# Mutating a minibinder against a Bradyrhizobium M61 peptidase

The target is a peptidase M61 catalytic domain-containing protein from Bradyrhizobium, possibly represented here by a single domain. Its site is largely helical, with loops contributing, and mixes aromatic, aliphatic and charged side chains.

Target sequence: MVHEMVHTALPDMPDRYAWLSEGLAVYVEPVARVQAGDLTAREIWQAMMRDMPKGLPQAGDQGLDNTGTWGRKYWGGAMFCLLADIEIRKRTNNRLGLQDAMRGVLAAGGNHEQDWPIERILATADKAVGVDVLTRLHDEMGPKPITPDLAALWRDLGLKRIGEDAEFDDAAPLAAIRKAITAPHFQ

The starting binder has 68 residues, forming two helices joined by a loop: MRRRLRRRLRRRFRKRLKRFLRMLRDVFRDSFDNGGHLTEDAIEFIIEQVARFLRFLIELFEELLREQ

Folding the sequences together gives this model.
Amino acid sequence: MVHEMVHTALPDMPDRYAWLSEGLAVYVEPVARVQAGDLTAREIWQAMMRDMPKGLPQAGDQGLDNTGTWGRKYWGGAMFCLLADIEIRKRTNNRLGLQDAMRGVLAAGGNHEQDWPIERILATADKAVGVDVLTRLHDEMGPKPITPDLAALWRDLGLKRIGEDAEFDDAAPLAAIRKAITAPHFQ
Amino acid sequence: MRRRLRRRLRRRFRKRLKRFLRMLRDVFRDSFDNGGHLTEDAIEFIIEQVARFLRFLIELFEELLREQ
Repeated sequence: MVHEMVHTALPDMPDRYAWLSEGLAVYVEPVARVQAGDLTAREIWQAMMRDMPKGLPQAGDQGLDNTGTWGRKYWGGAMFCLLADIEIRKRTNNRLGLQDAMRGVLAAGGNHEQDWPIERILATADKAVGVDVLTRLHDEMGPKPITPDLAALWRDLGLKRIGEDAEFDDAAPLAAIRKAITAPHFQ
Repeated sequence: MRRRLRRRLRRRFRKRLKRFLRMLRDVFRDSFDNGGHLTEDAIEFIIEQVARFLRFLIELFEELLREQ
């Protein structure tokens, strides 16, 4: 329900920007399932550590807006969404996240029956959470191959791989954000 | 009420199906450019996307039944 509402609510964009809508679906659906109690947080963080590297730039990459390989479109888009979710939460004292930004797009009349330029979608989402995170991250990752340090990110979120499982370090600097991402969504 | 609900559900189905078929096109296009072979990662992704599509269908049917 939640991921499909977000995905179907986004205005249509040219195929060039499909990575945003597809990335949202890839990222949000497992998160929403944990929030609903259908999956465990351990399961989805394990999967993210395994799969997000598939979205990293490879040779010839020209940024998310200009690289149409399936790994970049789906996992690159999901990586963008995870980074945005974390940064929104950092900037809002963990009060708001990516889902709040997307609900703001819907509330502003941005739905699947509309054609909006990507700039309008991102600015509307940013306005809903009071920070310019999506616009700035798109300016960085859209036109250029940006390789986030995923190992450092997992460490800061308090994630460790032990065999096939994820273990949580609740003393890590971003552990509270990791917990908030998968917490039941009542707000 | 029922007609408006059915029209909304039909539009959601059509849009979601389009996205699913587009995903298949994207994965197979890259496979075709790679000598026609699907990687293990691509196969796993397709399986997961099929599972997500089936869950979407179940949710859609549940919404239809709930609003009868």

All structures and binding outcomes here are computed, not measured. Each round mutates the best design so far, the incumbent, and is judged against it.

## Helix 1 and the connecting loop

Round 1. Binder Lys15, in helix 1, rests against target Thr8 and His112. Is p.Lys15Tyr an upgrade?

Result: Yes, a predicted upgrade, and it becomes the incumbent. Tyr15 packs against target Ala9 and His112, while new contacts appear elsewhere, including binder Lys18 with target Asp12. This loop surface may prefer an uncharged side chain, though the other shifts could contribute.

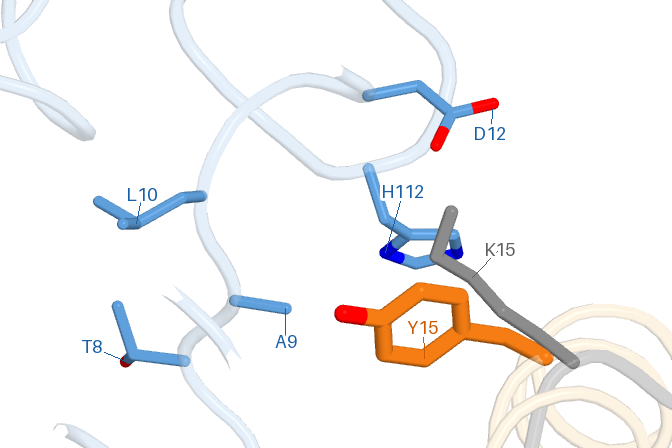
The p.Lys15Tyr mutation near target Thr8, Ala9 and His112, with the old side chain gray, the new one orange and target residues blue. These views use one predicted model apiece and draw its polar contacts as dashes; the text goes by what most predictions agree on, which may be fewer bonds.

Round 2. Binder His37, in the loop, has no lasting target contact. Is it correct that p.His37Asp outperforms the incumbent?

Result: Incorrect; predicted performance is on par, and the incumbent stays. Asp37 also finds no partner, so its charge probably matters little.

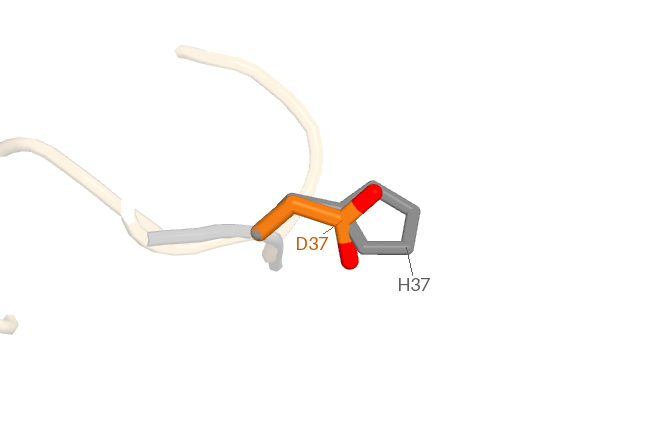
The p.His37Asp mutation, with no target residue near enough to draw.

## Helix 2 and the loop beside target Trp70

Round 3. Binder Ala42, in helix 2, touches target Trp70. Can p.Ala42Met be regarded as beneficial?

Result: No, it is inconsequential in the model and is not kept. Methionine meets the same tryptophan, suggesting room for a longer side chain but no reward for it.

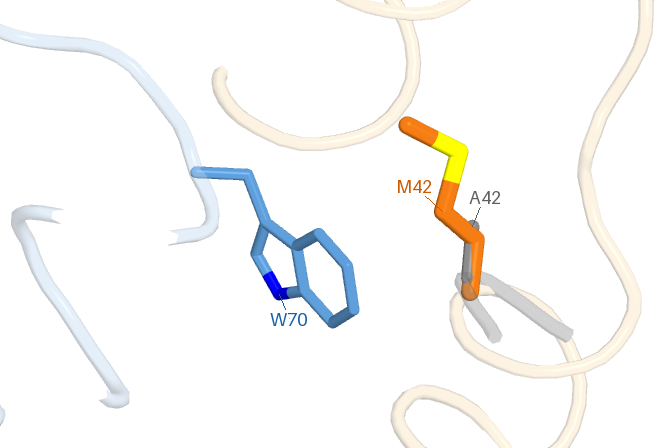
The p.Ala42Met mutation beside target Trp70.

Round 4. Binder Arg55, in helix 2, lies against target Arg33 despite their like charges. What would you expect from p.Arg55Glu?

Result: Expect weaker binding, so the incumbent stays. Glu55 forms a salt bridge with target Arg33, but binder Arg16 loses its bridge to target Glu29. Arg55 itself pairs with Glu29 in the starting design, so that nearby acid may make a negative charge unwelcome.

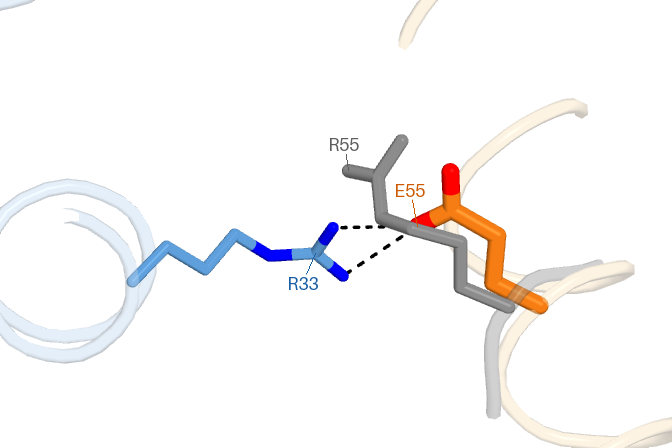
The p.Arg55Glu mutation beside target Arg33.

Round 5. Binder loop residue Asp30 touches target Thr69 and Trp70 and hydrogen-bonds to the Trp70 backbone. In helix 2, Glu59 hydrogen-bonds to target His3 and His7, and Glu63 sits near target Glu4. What is the likely effect of p.Asp30Arg/p.Glu59Arg/p.Glu63Tyr?

Result: Likely a loss in binding, and the set is dropped. Arg30 keeps the packing but bonds to the backbone of target Gly68 instead. Arg59 only grazes target Asp38, and Tyr63 has no lasting partner. Losing the original hydrogen bonds may be costly, but no single mutation can be blamed.

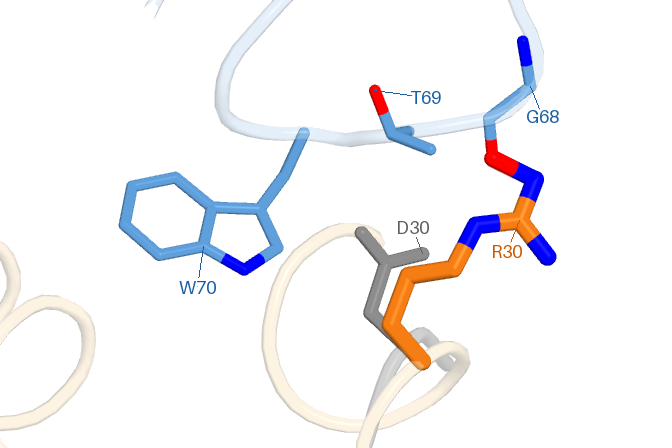
The p.Asp30Arg mutation with target Gly68, Thr69 and Trp70.

Round 6. Binder Arg55 still lies against target Arg33. Does p.Arg55Lys damage binding?

Result: It doesn't; predicted binding is stable, and the incumbent stays. Lysine packs against target Arg33 much as arginine does. Together with round 4, this suggests that positive charge suits the position despite its neighbor.

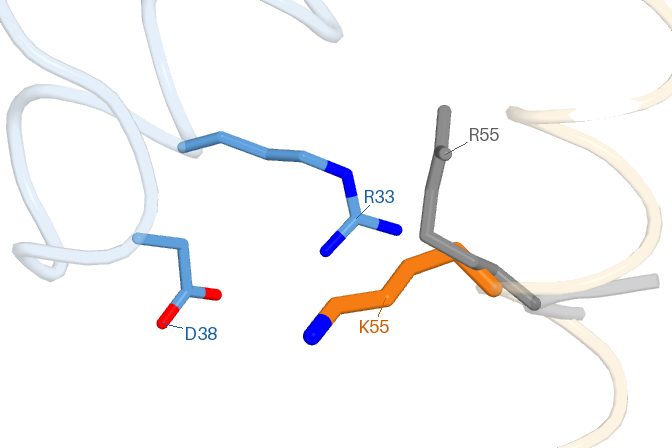
The p.Arg55Lys mutation with target Arg33 and Asp38.

## Along helix 1

Round 7. Binder Arg8 makes no lasting target contact. Is p.Arg8Gly an upgrade?

Result: No, more of a sidegrade in the prediction, and it is not kept. Glycine makes no contact either, and its tendency to loosen helices has no evident cost here.

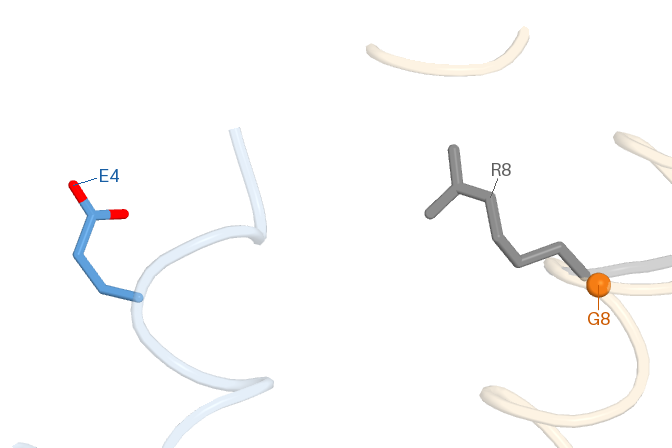
The p.Arg8Gly mutation near target Glu4.

Round 8. Binder Arg11, Arg16 and Arg25 form salt bridges with target Glu113, Glu29 and Asp15, respectively, and Arg25 also lies near target Lys73. Is it correct that p.Arg11Glu/p.Arg16Tyr/p.Arg25Ala outperforms the incumbent?

Result: Incorrect; computed performance is on par, so nothing carries forward. All three bridges go, and Glu11 faces a like charge in target Glu113. However, Tyr16 hydrogen-bonds to the backbone of target Met5, Ala25 removes the repulsion with Lys73, and binder Arg55 picks up Glu29. The bridges may be worth little, or these gains may offset them.

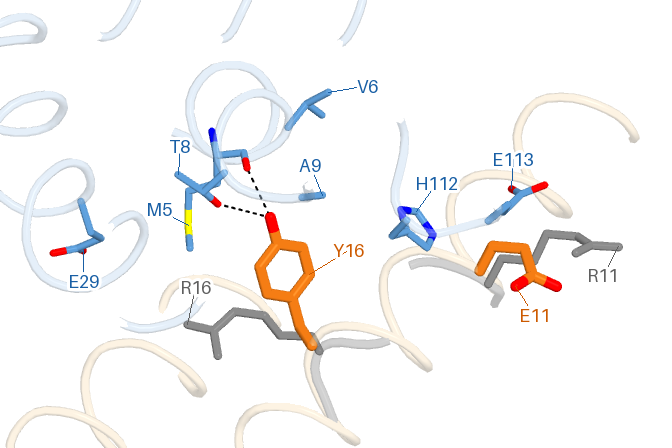
The p.Arg16Tyr and p.Arg11Glu mutations with target Met5, Glu29 and Glu113.

Round 9. Binder Tyr15 packs against target Ala9 and His112. Can p.Tyr15Ala be regarded as beneficial?

Result: No, it is predicted to be inconsequential, and tyrosine stays. Alanine retains only the His112 contact. The ring therefore seems dispensable, and the gain in round 1 may owe more to removing lysine.

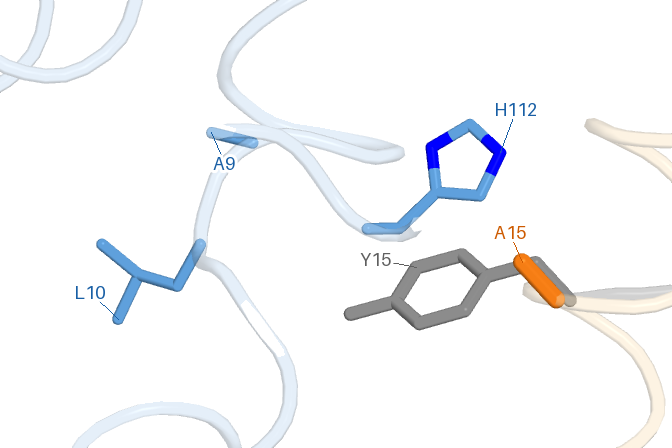
The p.Tyr15Ala mutation with target Ala9, Leu10 and His112.

## Across both helices

Round 10. Binder Arg8, in helix 1, has no lasting partner. In helix 2, Glu44 grazes target Lys54, and Glu59 hydrogen-bonds to target His3 and His7. What would you expect from p.Arg8Phe/p.Glu44Asp/p.Glu59Asp?

Result: Expect stronger binding; this becomes the incumbent. Phe8 packs on target Val2, His3 and Val6, and binder Arg12 settles against both valines. Asp59 touches target Met1 and forms a salt bridge with Arg33, while Asp44 has no lasting contact. Covering the hydrophobic patch and pairing the acid could both help, but their shares cannot be separated.

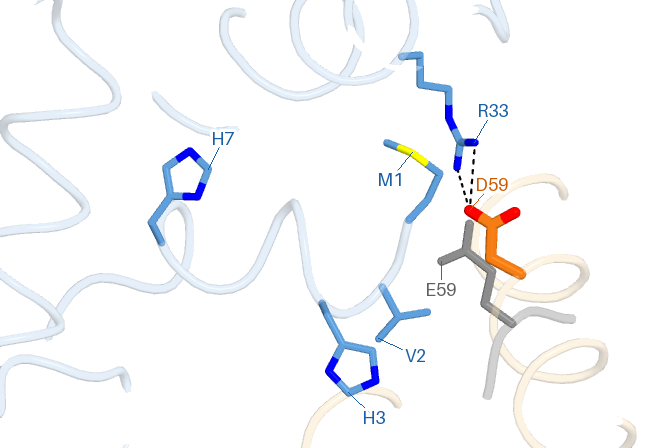
The p.Glu59Asp mutation with target Met1, His3, His7 and Arg33.

Round 11. Binder Glu67, at the end of helix 2, has no lasting target contact. What is the likely effect of p.Glu67Ala?

Result: Likely no real change, and the incumbent stays. Alanine gains no contact, and the position appears to lie outside the interface.

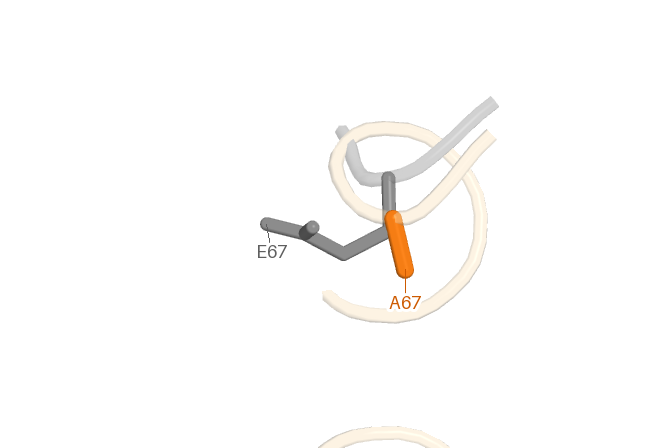
The p.Glu67Ala mutation, with no target residue close enough to show.

Round 12. In helix 1, binder Tyr15 touches target Ala9 and His112, and Arg19 forms salt bridges with target Glu22 and Glu29. In helix 2, Asp41 touches target Trp70 and pairs with target Lys54. Does p.Tyr15Gln/p.Arg19His/p.Asp41Phe damage binding?

Result: It does; predicted binding suffers badly, and the set is dropped. Gln15 keeps the His112 contact, and His19 has just a hydrogen bond to Glu22. Phe41 packs on target Asp51, Lys54, Trp70 and Trp75 but cannot form a salt bridge. Since position 15 tolerates alanine, the lost charge pairs at 19 and 41 are likelier causes, though neither is tested alone.

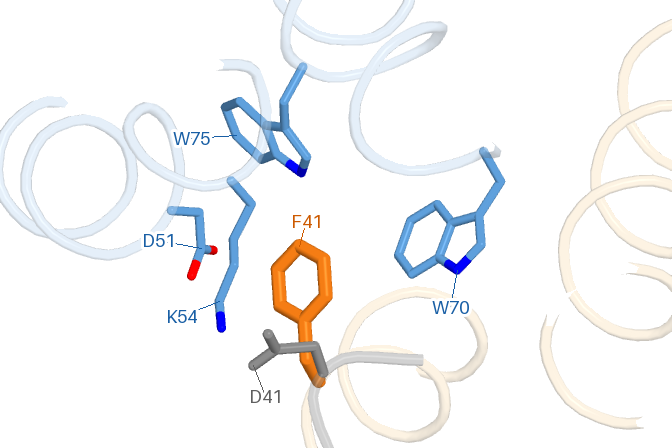
The p.Asp41Phe mutation with target Asp51, Lys54, Trp70 and Trp75.

Round 13. In helix 1, binder Phe8 and Arg12 cover target Val2 and Val6, Phe8 also touches target His3, and Arg22 skims target Glu22 and Tyr74. Is p.Phe8Glu/p.Arg12Ile/p.Arg22Thr an upgrade?

Result: No, a modelled sidegrade, and it is not kept. Glu8 loses the phenylalanine's contacts, Ile12 still covers both valines, and Thr22 remains marginal. Either isoleucine compensates or Phe8 contributes little to the gain in round 10.

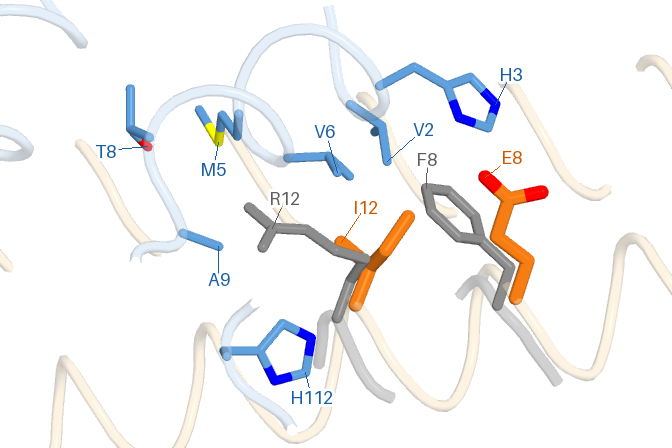
The p.Arg12Ile and p.Phe8Glu mutations with target Val2, His3 and Val6.

## Around target Trp70 and Tyr74

Round 14. Binder Val27, in helix 1, packs against target Trp70. Is it correct that p.Val27Trp outperforms the incumbent?

Result: Incorrect; it is predicted to underperform by a wide margin, and valine stays. Despite its size, Trp27 only brushes target Trp70, and binder Phe8 and Arg12 lose some distant contacts. The bulky ring probably fits poorly and shifts the helix.

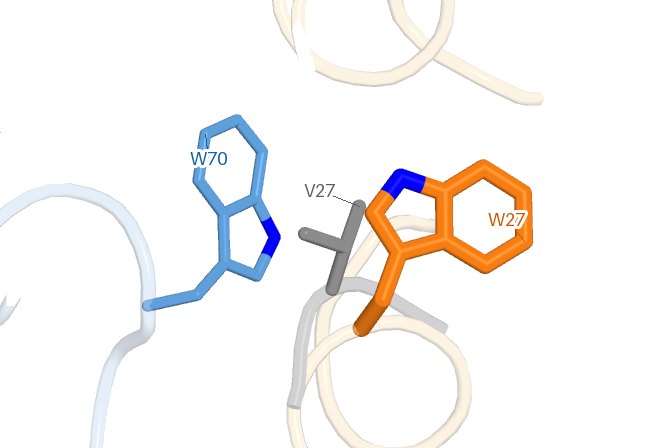
The p.Val27Trp mutation beside target Trp70.

Round 15. Binder Phe45, in helix 2, touches target Val26, Trp70, Tyr74 and Trp75. Can p.Phe45Leu be regarded as beneficial?

Result: No, it is strongly detrimental in the prediction and is dropped. Leucine keeps Trp70 and Tyr74 but loses Val26 and Trp75, and binder Phe8 also loses its packing. The smaller, nonaromatic side chain probably underfills this pocket.

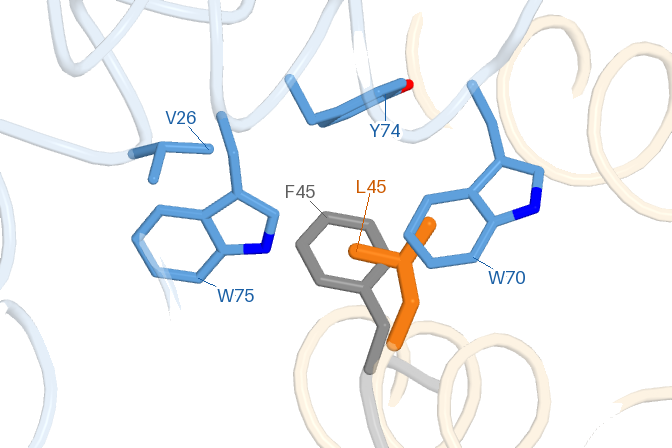
The p.Phe45Leu mutation with target Val26, Trp70, Tyr74 and Trp75.

## What this target wants

The best design is the round 10 incumbent, p.Arg8Phe/p.Lys15Tyr/p.Glu44Asp/p.Glu59Asp, with a confidently modelled interface and better predicted binding than the start.

Final sequence: MRRRLRRFLRRRFRYRLKRFLRMLRDVFRDSFDNGGHLTEDAIDFIIEQVARFLRFLIDLFEELLREQ

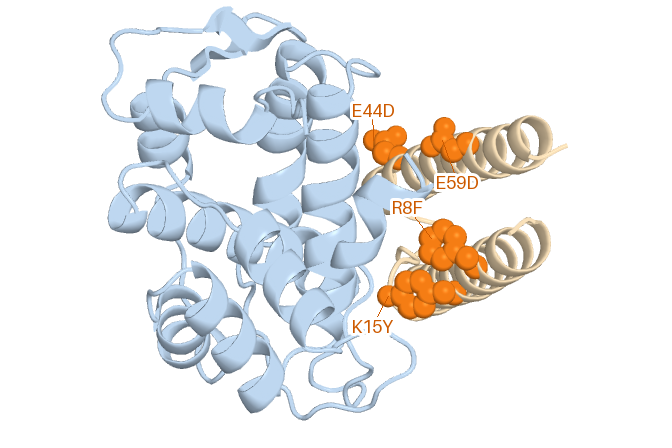
The final complex, with the target pale blue, the binder pale orange and side chains that differ from the start as orange spheres.

The predictions most clearly favor a close fit around target Trp70, with an aromatic phenylalanine at binder position 45 and a compact valine at 27. With less certainty, because they change only in groups, they favor binder Arg19 facing target Glu22 and Glu29, Asp41 facing Lys54, Asp30 at the Trp70 backbone, and an acid at 59.

Binder position 15 does well with uncharged tyrosine or alanine, and 55 with arginine or lysine. Position 12 can cover the target's Val2 and Val6 with either arginine or isoleucine, while changes at 37, 42 and 67 bring no predicted benefit. The predictions argue against bulk at 27, a smaller side chain at 45, and an acid at 55, even one that gains a salt bridge.